# Side-chain changes in a nanobody designed against a viral tail protein

The target was a tail protein from a viral metagenome, or possibly one domain of it.

Target sequence: MANVIDKDPIVLDTFTANVTIKSTQIRIRKIVLIGAATDVACLEDADGNHIAILKSLGAISELDFGKSGKLFSGLSFNYDDINSGLGSGDYILIYLA

Starting nanobody, numbered sequentially along the chain: QVQLQESGGGTVQPGGSLKLSCSAAPESGLTITQMGWFRQAPGQEREFVAGIFLKTGRTYYADSVKGRFTISRDNAMNAVYLQMNSVKAEDTAVYYCAAIANRESSSSGVQEMYWGQGTQVTVSS

The two are predicted to dock like this:
Amino acid sequence: MANVIDKDPIVLDTFTANVTIKSTQIRIRKIVLIGAATDVACLEDADGNHIAILKSLGAISELDFGKSGKLFSGLSFNYDDINSGLGSGDYILIYLA
Amino acid sequence: QVQLQESGGGTVQPGGSLKLSCSAAPESGLTITQMGWFRQAPGQEREFVAGIFLKTGRTYYADSVKGRFTISRDNAMNAVYLQMNSVKAEDTAVYYCAAIANRESSSSGVQEMYWGQGTQVTVSS
């Protein structure tokens, strides 16, 4: 299991520690949560604000910001935040614009 | 808030068919992006059955119902359906409609999940 944070899409598959993906501006087109039923995944900007909260409806959920994407001031995964159910076999895919 | 109301539950013989319906009433400012069905049998955890993306119509299913159940949508009626064919005793459960909605917000992508009250399906000979 190894996170891929330097490619498009960014792939998170390890949820046991904090991951700083980008400390400056990043434009995100789409975020996909692949996981077990009702899993919750949370992503933050560089200031710790929630920029996405995804909840799996069965096996998958998608958060689509449109073809132009949406600009955020950073991107990170905070292990201690409101995430739930994330573990082996789950993925967060982050598509850049 | 999103209000979800299921209907169509009842008793059906093994091998028979039944169609469940779920109508959705989202509050202003919420857009429903995915809907689906879960079920819960007595003494068991709630399990996923079928889901659909409302914009594209893309569907996905639990392995246990593939080929037997079909989820579909009617965006004009704000509704989704579960066509249950070739039903088995193991399909007996309370079936819950669920929805994922996004706030129409300029700041963040917060999804919320909403649940209906459930409708009983009983497969008995």
């Amino acid at each position: 299991m190894a996170n891929v944070i330097d490619k498009d899409p960014i792939v998170l598959d390890t949820f046991t520690a904090n991951v700083t993906i980008k400390s400056t501006q990043i434009r995100i087109r789409k975020i996909v949560l692949i996981g077990a039923a009702t899993d919750v995944a949370c992503l933050e900007d560089a200031d710790g604000n929630h920029i996405a909260i995804l909840k799996s409806l069965g096996a998958i959920s998608e958060l689509d910001f449109g073809k132009s994407g949406k600009l955020f001031s950073g991107l990170s995964f905070n292990y201690d935040d409101i995430n739930s159910g994330l573990g082996s076999g789950d993925y967060i895919l982050i598509y850049l614009a | 808030q999103v209000q979800l109301q299921e209907s169509g539950g009842g008793t059906v013989q093994p091998g028979g068919s039944l169609k469940l319906s779920c109508s959705a009433a989202p509050e202003s400012g919420l857009t429903i992006t995915q809907m689906g069905w879960f079920r819960q049998a007595p003494g068991q955890e709630r399990e996923f059955v079928a889901g659909i993306f409302l914009k594209t119509g893309r569907t996905y299913y639990a392995d246990s119902v593939k080929g037997r159940f079909t989820i579909s949508r009617d965006n004009a009626m704000n509704a989704v359906y579960l066509q249950m064919n070739s039903v088995k005793a193991e399909d007996t459960a309370v079936y819950y409609c669920a929805a994922i909605a996004n706030r129409e917000s300029s700041s963040s992508g917060v999804q919320e999940m909403y649940w209906g009250q459930g409708t009983q399906v009983t497969v008995s000979s």

All structures and effects on binding reported here were computed, and none was measured experimentally.

## 1. Positions 53 and 112

The starting nanobody, which served as the first template, received two changes: F to Y at position 53 and E to G at position 112. The variant was predicted to bind far worse. In the template, F53 of CDR2 lay against target I60 and E62, while E112 of CDR3 only grazed target K55. The changes added a hydroxyl to a contacting ring and made CDR3 more flexible, but no reliable complex emerged to show which mattered. Both were discarded.

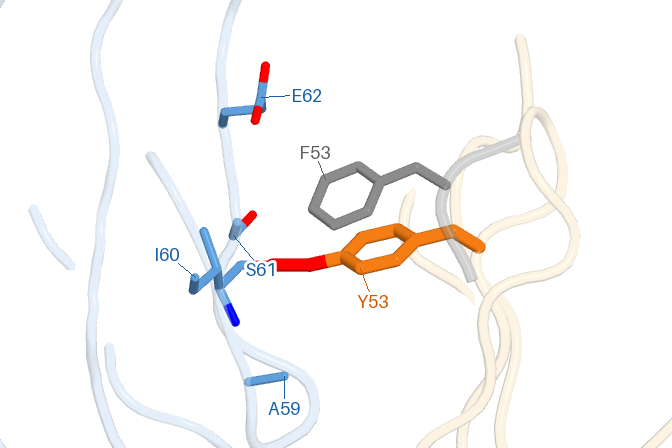
F to Y at position 53 beside target A59, I60, S61 and E62, with the old side chain in gray, the new one in orange and target residues in blue. Dashes in these pictures mark polar contacts in a single prediction; the text follows the consensus of the predictions, so the two can differ.

## 2. Position 53

Changing F to T at position 53, with nothing else altered, ranked far lower than the template. The variant could not be placed on the target with confidence. Threonine is short and partly polar, so it probably could not replace the broad nonpolar face that phenylalanine presented to target I60 and E62. F53 was retained.

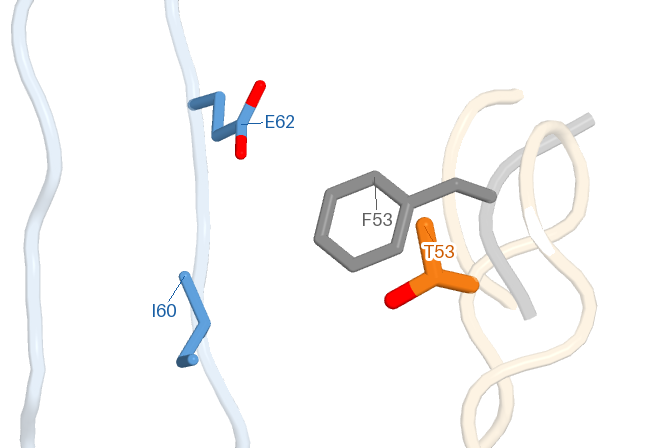
F to T at position 53, shown with target I60 and E62.

## 3. Positions 36 and 60

G to A at position 36, together with Y to D at position 60, gave much weaker predicted binding. G36 of CDR1 had been in marginal contact with target L57. Y60 of CDR2 had hydrogen-bonded to the backbone of that leucine and rested on target I60. A charge beside these nonpolar residues may have been costly, as may an added methyl at position 36, but the modelled complex was too uncertain to say. The template was unchanged.

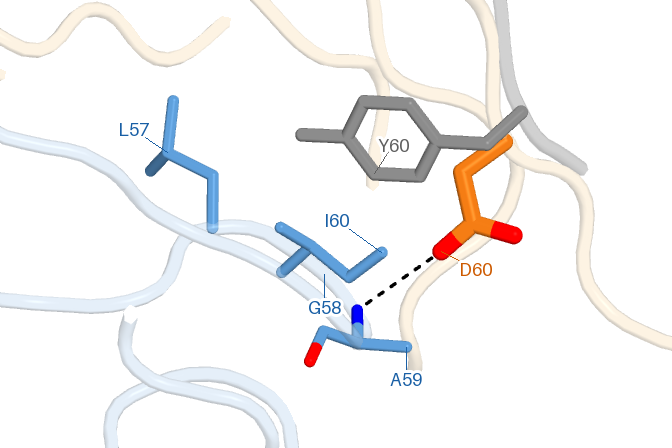
Y to D at position 60 near target L57, G58, A59 and I60.

## 4. Positions 60 and 99

This step combined Y to N at position 60 with A to S at position 99, and it ranked far below the template. A99 of CDR3 had only brushed target L57, so both changes put small polar groups near that leucine, which would be expected to prefer nonpolar neighbours. No dependable binding arrangement was found, and neither change was kept.

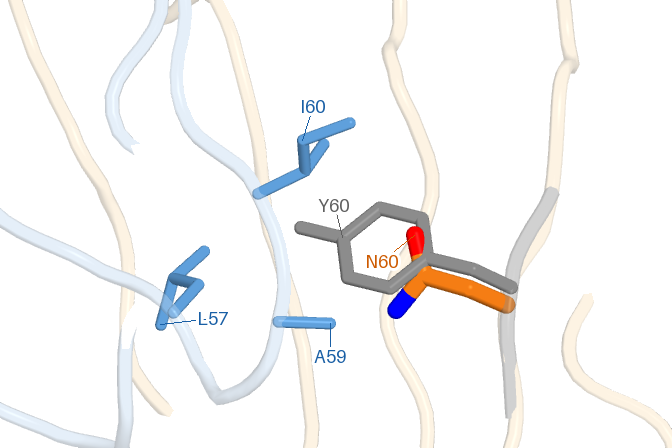
Y to N at position 60, with target L57, A59 and I60.

## 5. Position 34

With the single change of Q to D at position 34, the nanobody was predicted to bind far worse. Q34 of CDR1 had hydrogen-bonded to the backbone of target I60 and E62 and lain against target S61. Aspartate is shorter, cannot ordinarily donate a hydrogen bond and would bring a negative charge near target E62. Any of these could explain the loss, although the variant's own position on the target was unresolved. Glutamine stayed.

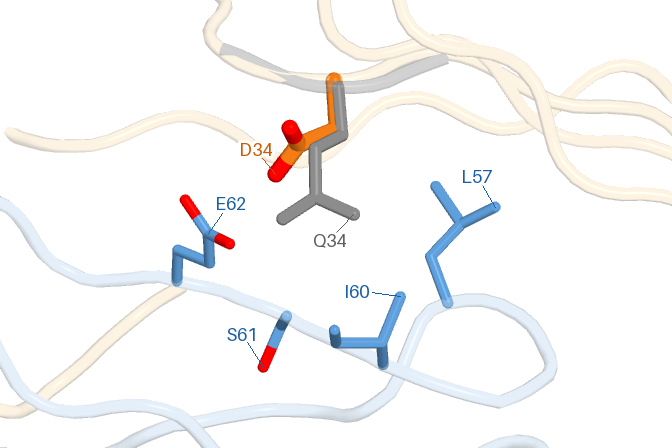
Q to D at position 34, with the variant laid onto the earlier design's pose beside target L57, I60, S61 and E62.

## 6. Positions 102 and 110

Two CDR3 changes, N to L at position 102 and V to I at position 110, produced a variant predicted to bind better. N102 had scarcely reached target L63, whereas leucine settled against it. I110 kept the contact that valine had made with target I53, now with a slightly larger side chain. Both changes plausibly buried more nonpolar surface against the target's strands, though their contributions were not separated. This variant became the template.

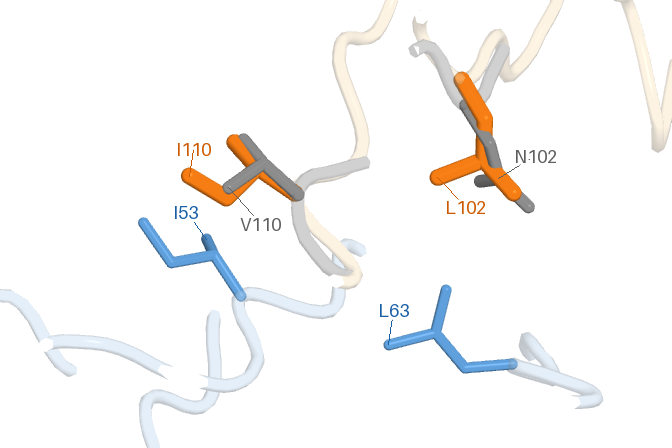
V to I at position 110 and N to L at position 102, with target I53 and L63.

## 7. Positions 108 and 112

S to V at position 108 and E to G at position 112 left the ranking about level. In the new template, S108 of CDR3 hydrogen-bonded to the backbone of target H50 and touched target I51; valine kept only the latter contact. Glycine gave up a salt bridge that E112 now made with target K55. These polar interactions may have been worth little, or valine's nonpolar contact may have offset their loss. The result also suggested that Y53 had been the main liability in step 1. The template was retained.

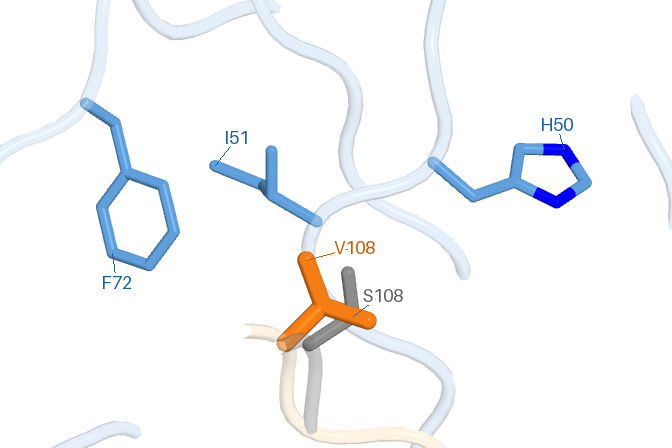
S to V at position 108 among target H50, I51 and F72.

## 8. Positions 34 and 58

Predicted binding fell sharply when Q to D at position 34 was paired with R to T at position 58. D34 lost glutamine's contacts with target I60, S61 and E62 and only skimmed target L57. In CDR2, the salt bridge from R58 to target E62 disappeared, and threonine found no lasting partner. Binder F53 also left target E62, and binder Y60 released target L57 and I60. Since D34 had been damaging alone, the loss could not be pinned on T58. The pair was discarded.

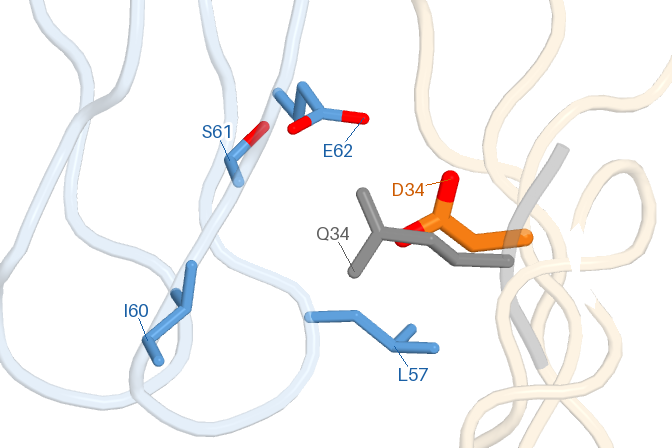
Q to D at position 34, shown with target L57, I60, S61 and E62.

## 9. Positions 34 and 105

A variant carrying Q to D at position 34 and S to T at position 105 ranked much lower. Neither serine nor threonine at this CDR3 position held a stable contact with the target. D34 lay against target L57 without glutamine's backbone hydrogen bonds, and binder Y60 again lost its hold on target L57 and I60. Aspartate was the likely cause, apparently disturbing its neighbours as well. Neither change was carried forward.

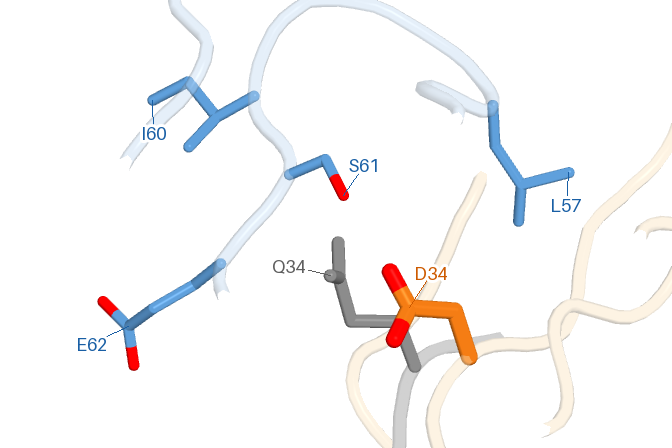
Q to D at position 34 in the region of target L57, I60, S61 and E62.

## 10. Positions 60 and 102

After Y to Q at position 60 and L to M at position 102, the design was predicted to bind worse. Methionine preserved the contact with target L63. Q60 hydrogen-bonded to the backbone of target A59 and I60, replacing tyrosine's bond to target L57 and its packing on L57 and I60. Meanwhile, binder Q34 shifted onto target L57 and lost its contacts with target I60, S61 and E62. The new hydrogen bonds may not have repaid that disruption, though a cost from methionine could not be excluded. The template stood.

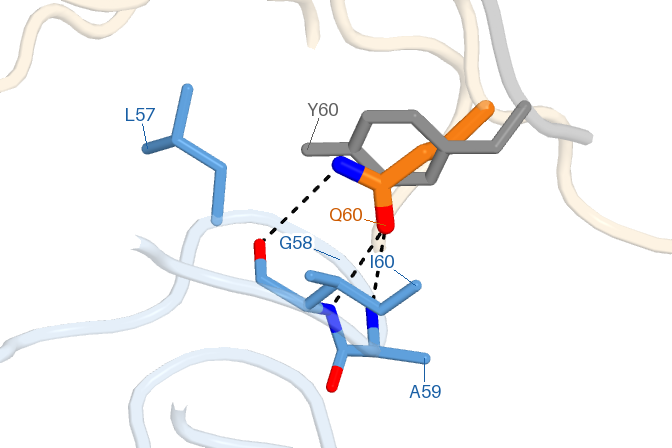
Y to Q at position 60 beside target L57, G58, A59 and I60.

## 11. Position 53

On its own, F to Y at position 53 ranked far lower. Tyrosine still touched target E62 but no longer target I60, and binder Q34 lost its contact with target S61 and its bond to the E62 backbone. The added hydroxyl seemed to be poorly accommodated, displacing the ring from its nonpolar partner. Together with step 2, this suggested that the site needed both the size and the nonpolar character of phenylalanine, which was kept.

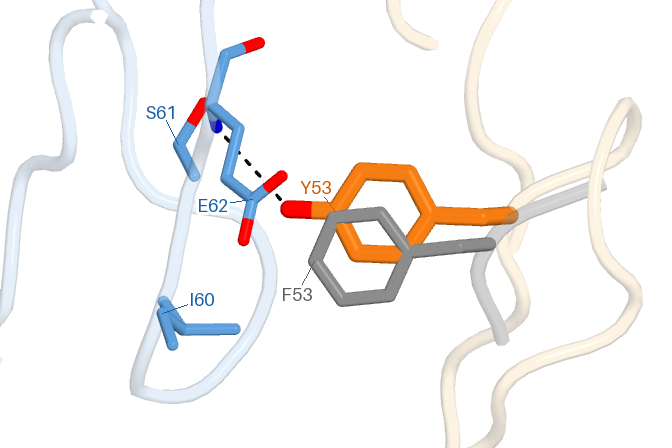
F to Y at position 53, with target I60, S61 and E62.

## 12. Positions 36 and 107

The changes G to N at position 36 and S to T at position 107 were predicted to weaken binding greatly. In CDR3, T107 made a backbone hydrogen bond to target K70, which serine had hardly contacted. N36 grazed target A59 instead of L57, and the surrounding contacts rearranged. Binder F48 and Y60 met target A59, and Y60 moved its hydrogen bond from target L57 to I60. Binder Q34 left target S61, and binder F38 left target T38. Crowding at position 36 would fit both this result and step 3, although neither isolated it. Both changes were dropped.

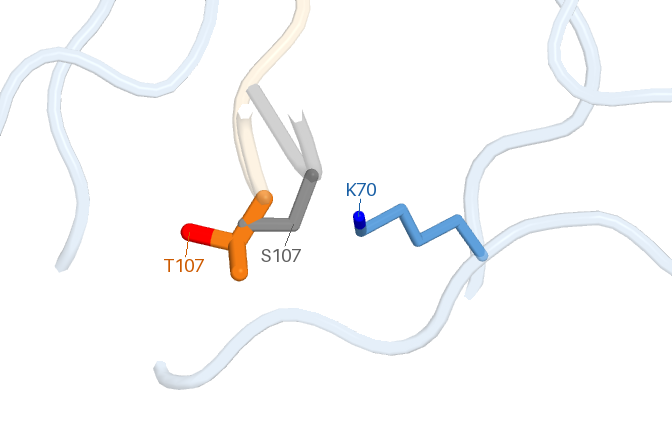
S to T at position 107 next to target K70.

## 13. Positions 34 and 60

Introducing Q to P at position 34 and Y to T at position 60 sent the design far down the ranking. No trustworthy complex was obtained. Proline constrains the backbone and could not reproduce glutamine's hydrogen bonds to target I60 and E62, while threonine lacked tyrosine's reach toward target L57. Either change might have been responsible, and the template remained as it was.

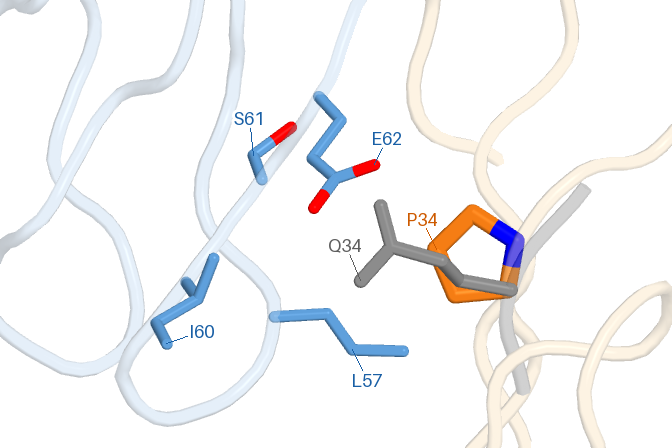
Q to P at position 34, shown with target L57, I60, S61 and E62.

## 14. Position 109

A single change, G to A at position 109, ranked higher than the template. This CDR3 residue paired its backbone with that of target I51 and I53, much as neighbouring strands do in a sheet. Alanine preserved the pairing and added packing against target L63 and F65. Its methyl probably filled a small hydrophobic space, and may also have steadied the loop. Elsewhere, binder E104 gained a salt bridge to target K70, and binder M113 lost contact with target K55. The variant became the template.

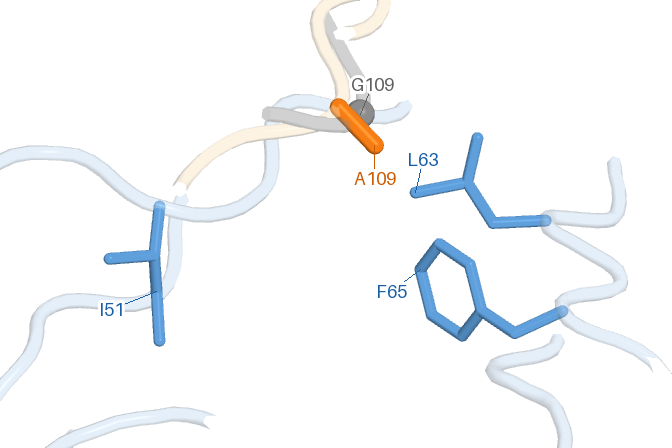
G to A at position 109, with target I51, L63 and F65.

## 15. Positions 53 and 58

The nanobody with F to K at position 53 and R to E at position 58 was predicted to bind much worse. K53 formed a salt bridge with target E62 but lost phenylalanine's packing, including that on target I60. E58 made no persistent contact and put a like charge where arginine had paired with target E62. Binder M113 regained target K55, but binder Q34 left target S61, and binder Y60 lost its bond to target L57 and its contact with G58. Relocating the salt bridge apparently did not compensate for these losses, and the pair was not kept.

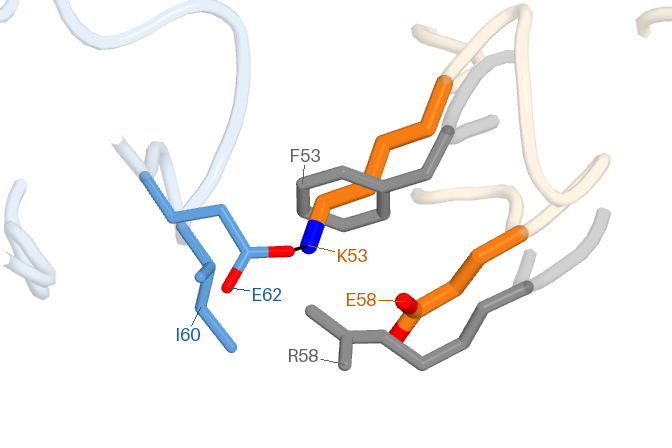
F to K at position 53 and R to E at position 58, beside target I60 and E62.

## 16. Positions 58 and 60

R to T at position 58, combined with Y to A at position 60, improved predicted binding. T58 exchanged the salt bridge to target E62 for packing on target I60. A60 gave up tyrosine's contacts with target L57 and I60 and sat against target G58 and A59. Binder Q34 lost its bond to target I60 but now lay against target L57 and hydrogen-bonded to the backbone of target K55 and L57. Binder F38 and F48 lost contact with target A37 and G58, respectively.

The smaller side chains may have let the target loop settle differently, with threonine covering I60 in place of tyrosine. Alanine also avoided the polar groups of the earlier replacements at position 60. Neither change was tested alone, and both were carried forward.

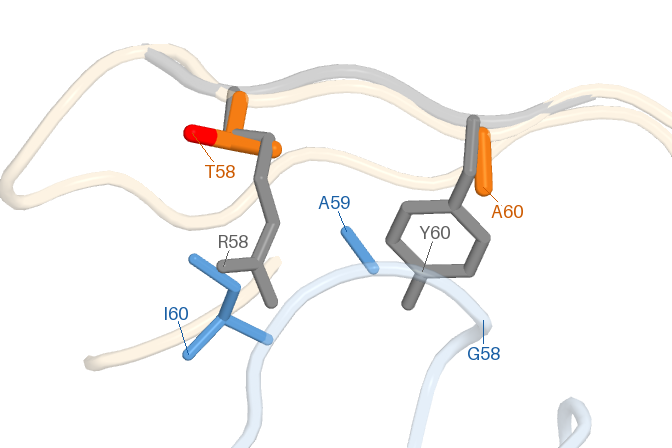
Y to A at position 60 and R to T at position 58 near target G58, A59 and I60, with the old binder laid onto the new pose.

## What the predictions favored

The best design combined the changes from steps 6, 14 and 16. It ranked far higher than the starting nanobody, and its interface was modelled with confidence.

Final sequence: QVQLQESGGGTVQPGGSLKLSCSAAPESGLTITQMGWFRQAPGQEREFVAGIFLKTGTTAYADSVKGRFTISRDNAMNAVYLQMNSVKAEDTAVYYCAAIALRESSSSAIQEMYWGQGTQVTVSS

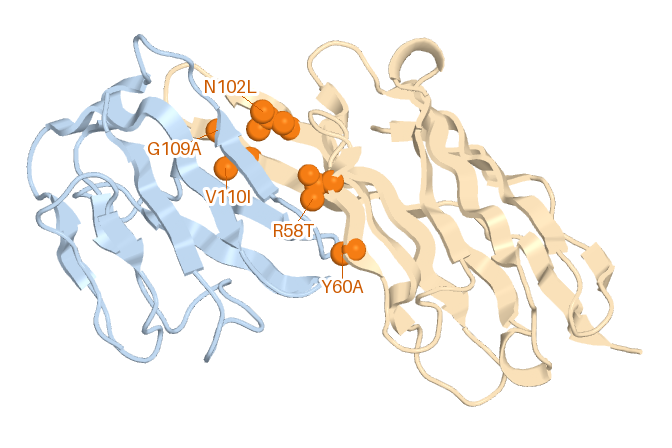
The whole final complex, with the target in pale blue, the binder in pale orange and side chains that differ from the start as orange spheres.

Along the target's strands, the predictions favored backbone pairing supported by nonpolar side chains. Binder A109 and Q111 supplied the pairing with target I51 and I53, and Q111 also hydrogen-bonded to target K55, S61 and E62. The methyl of A109, the only improvement isolated, met target L63 and F65. Binder L102 and I110, favored as a pair, covered target L63 and I53.

Around the target loop from L57 to I60, the preferred binder residues were glutamine at 34 for backbone hydrogen bonds, phenylalanine at 53 for packing, and the compact combination of T58 and A60. Binder F38, F48, I100 and M113 surrounded target L57, although none of these was varied. Salt bridges linked binder K55 to target E62 and D64, and binder E104 to target K70. These went untested, whereas those from binder R58 and E112 could be lost, in suitable combinations, without a predicted penalty.

The clearest things to avoid were aspartate at binder position 34 and tyrosine or threonine at 53. Proline at 34, lysine at 53, glutamate at 58, larger residues at 36 and small or medium polar residues at 60 also appeared only in lower-ranked designs, but always alongside another change.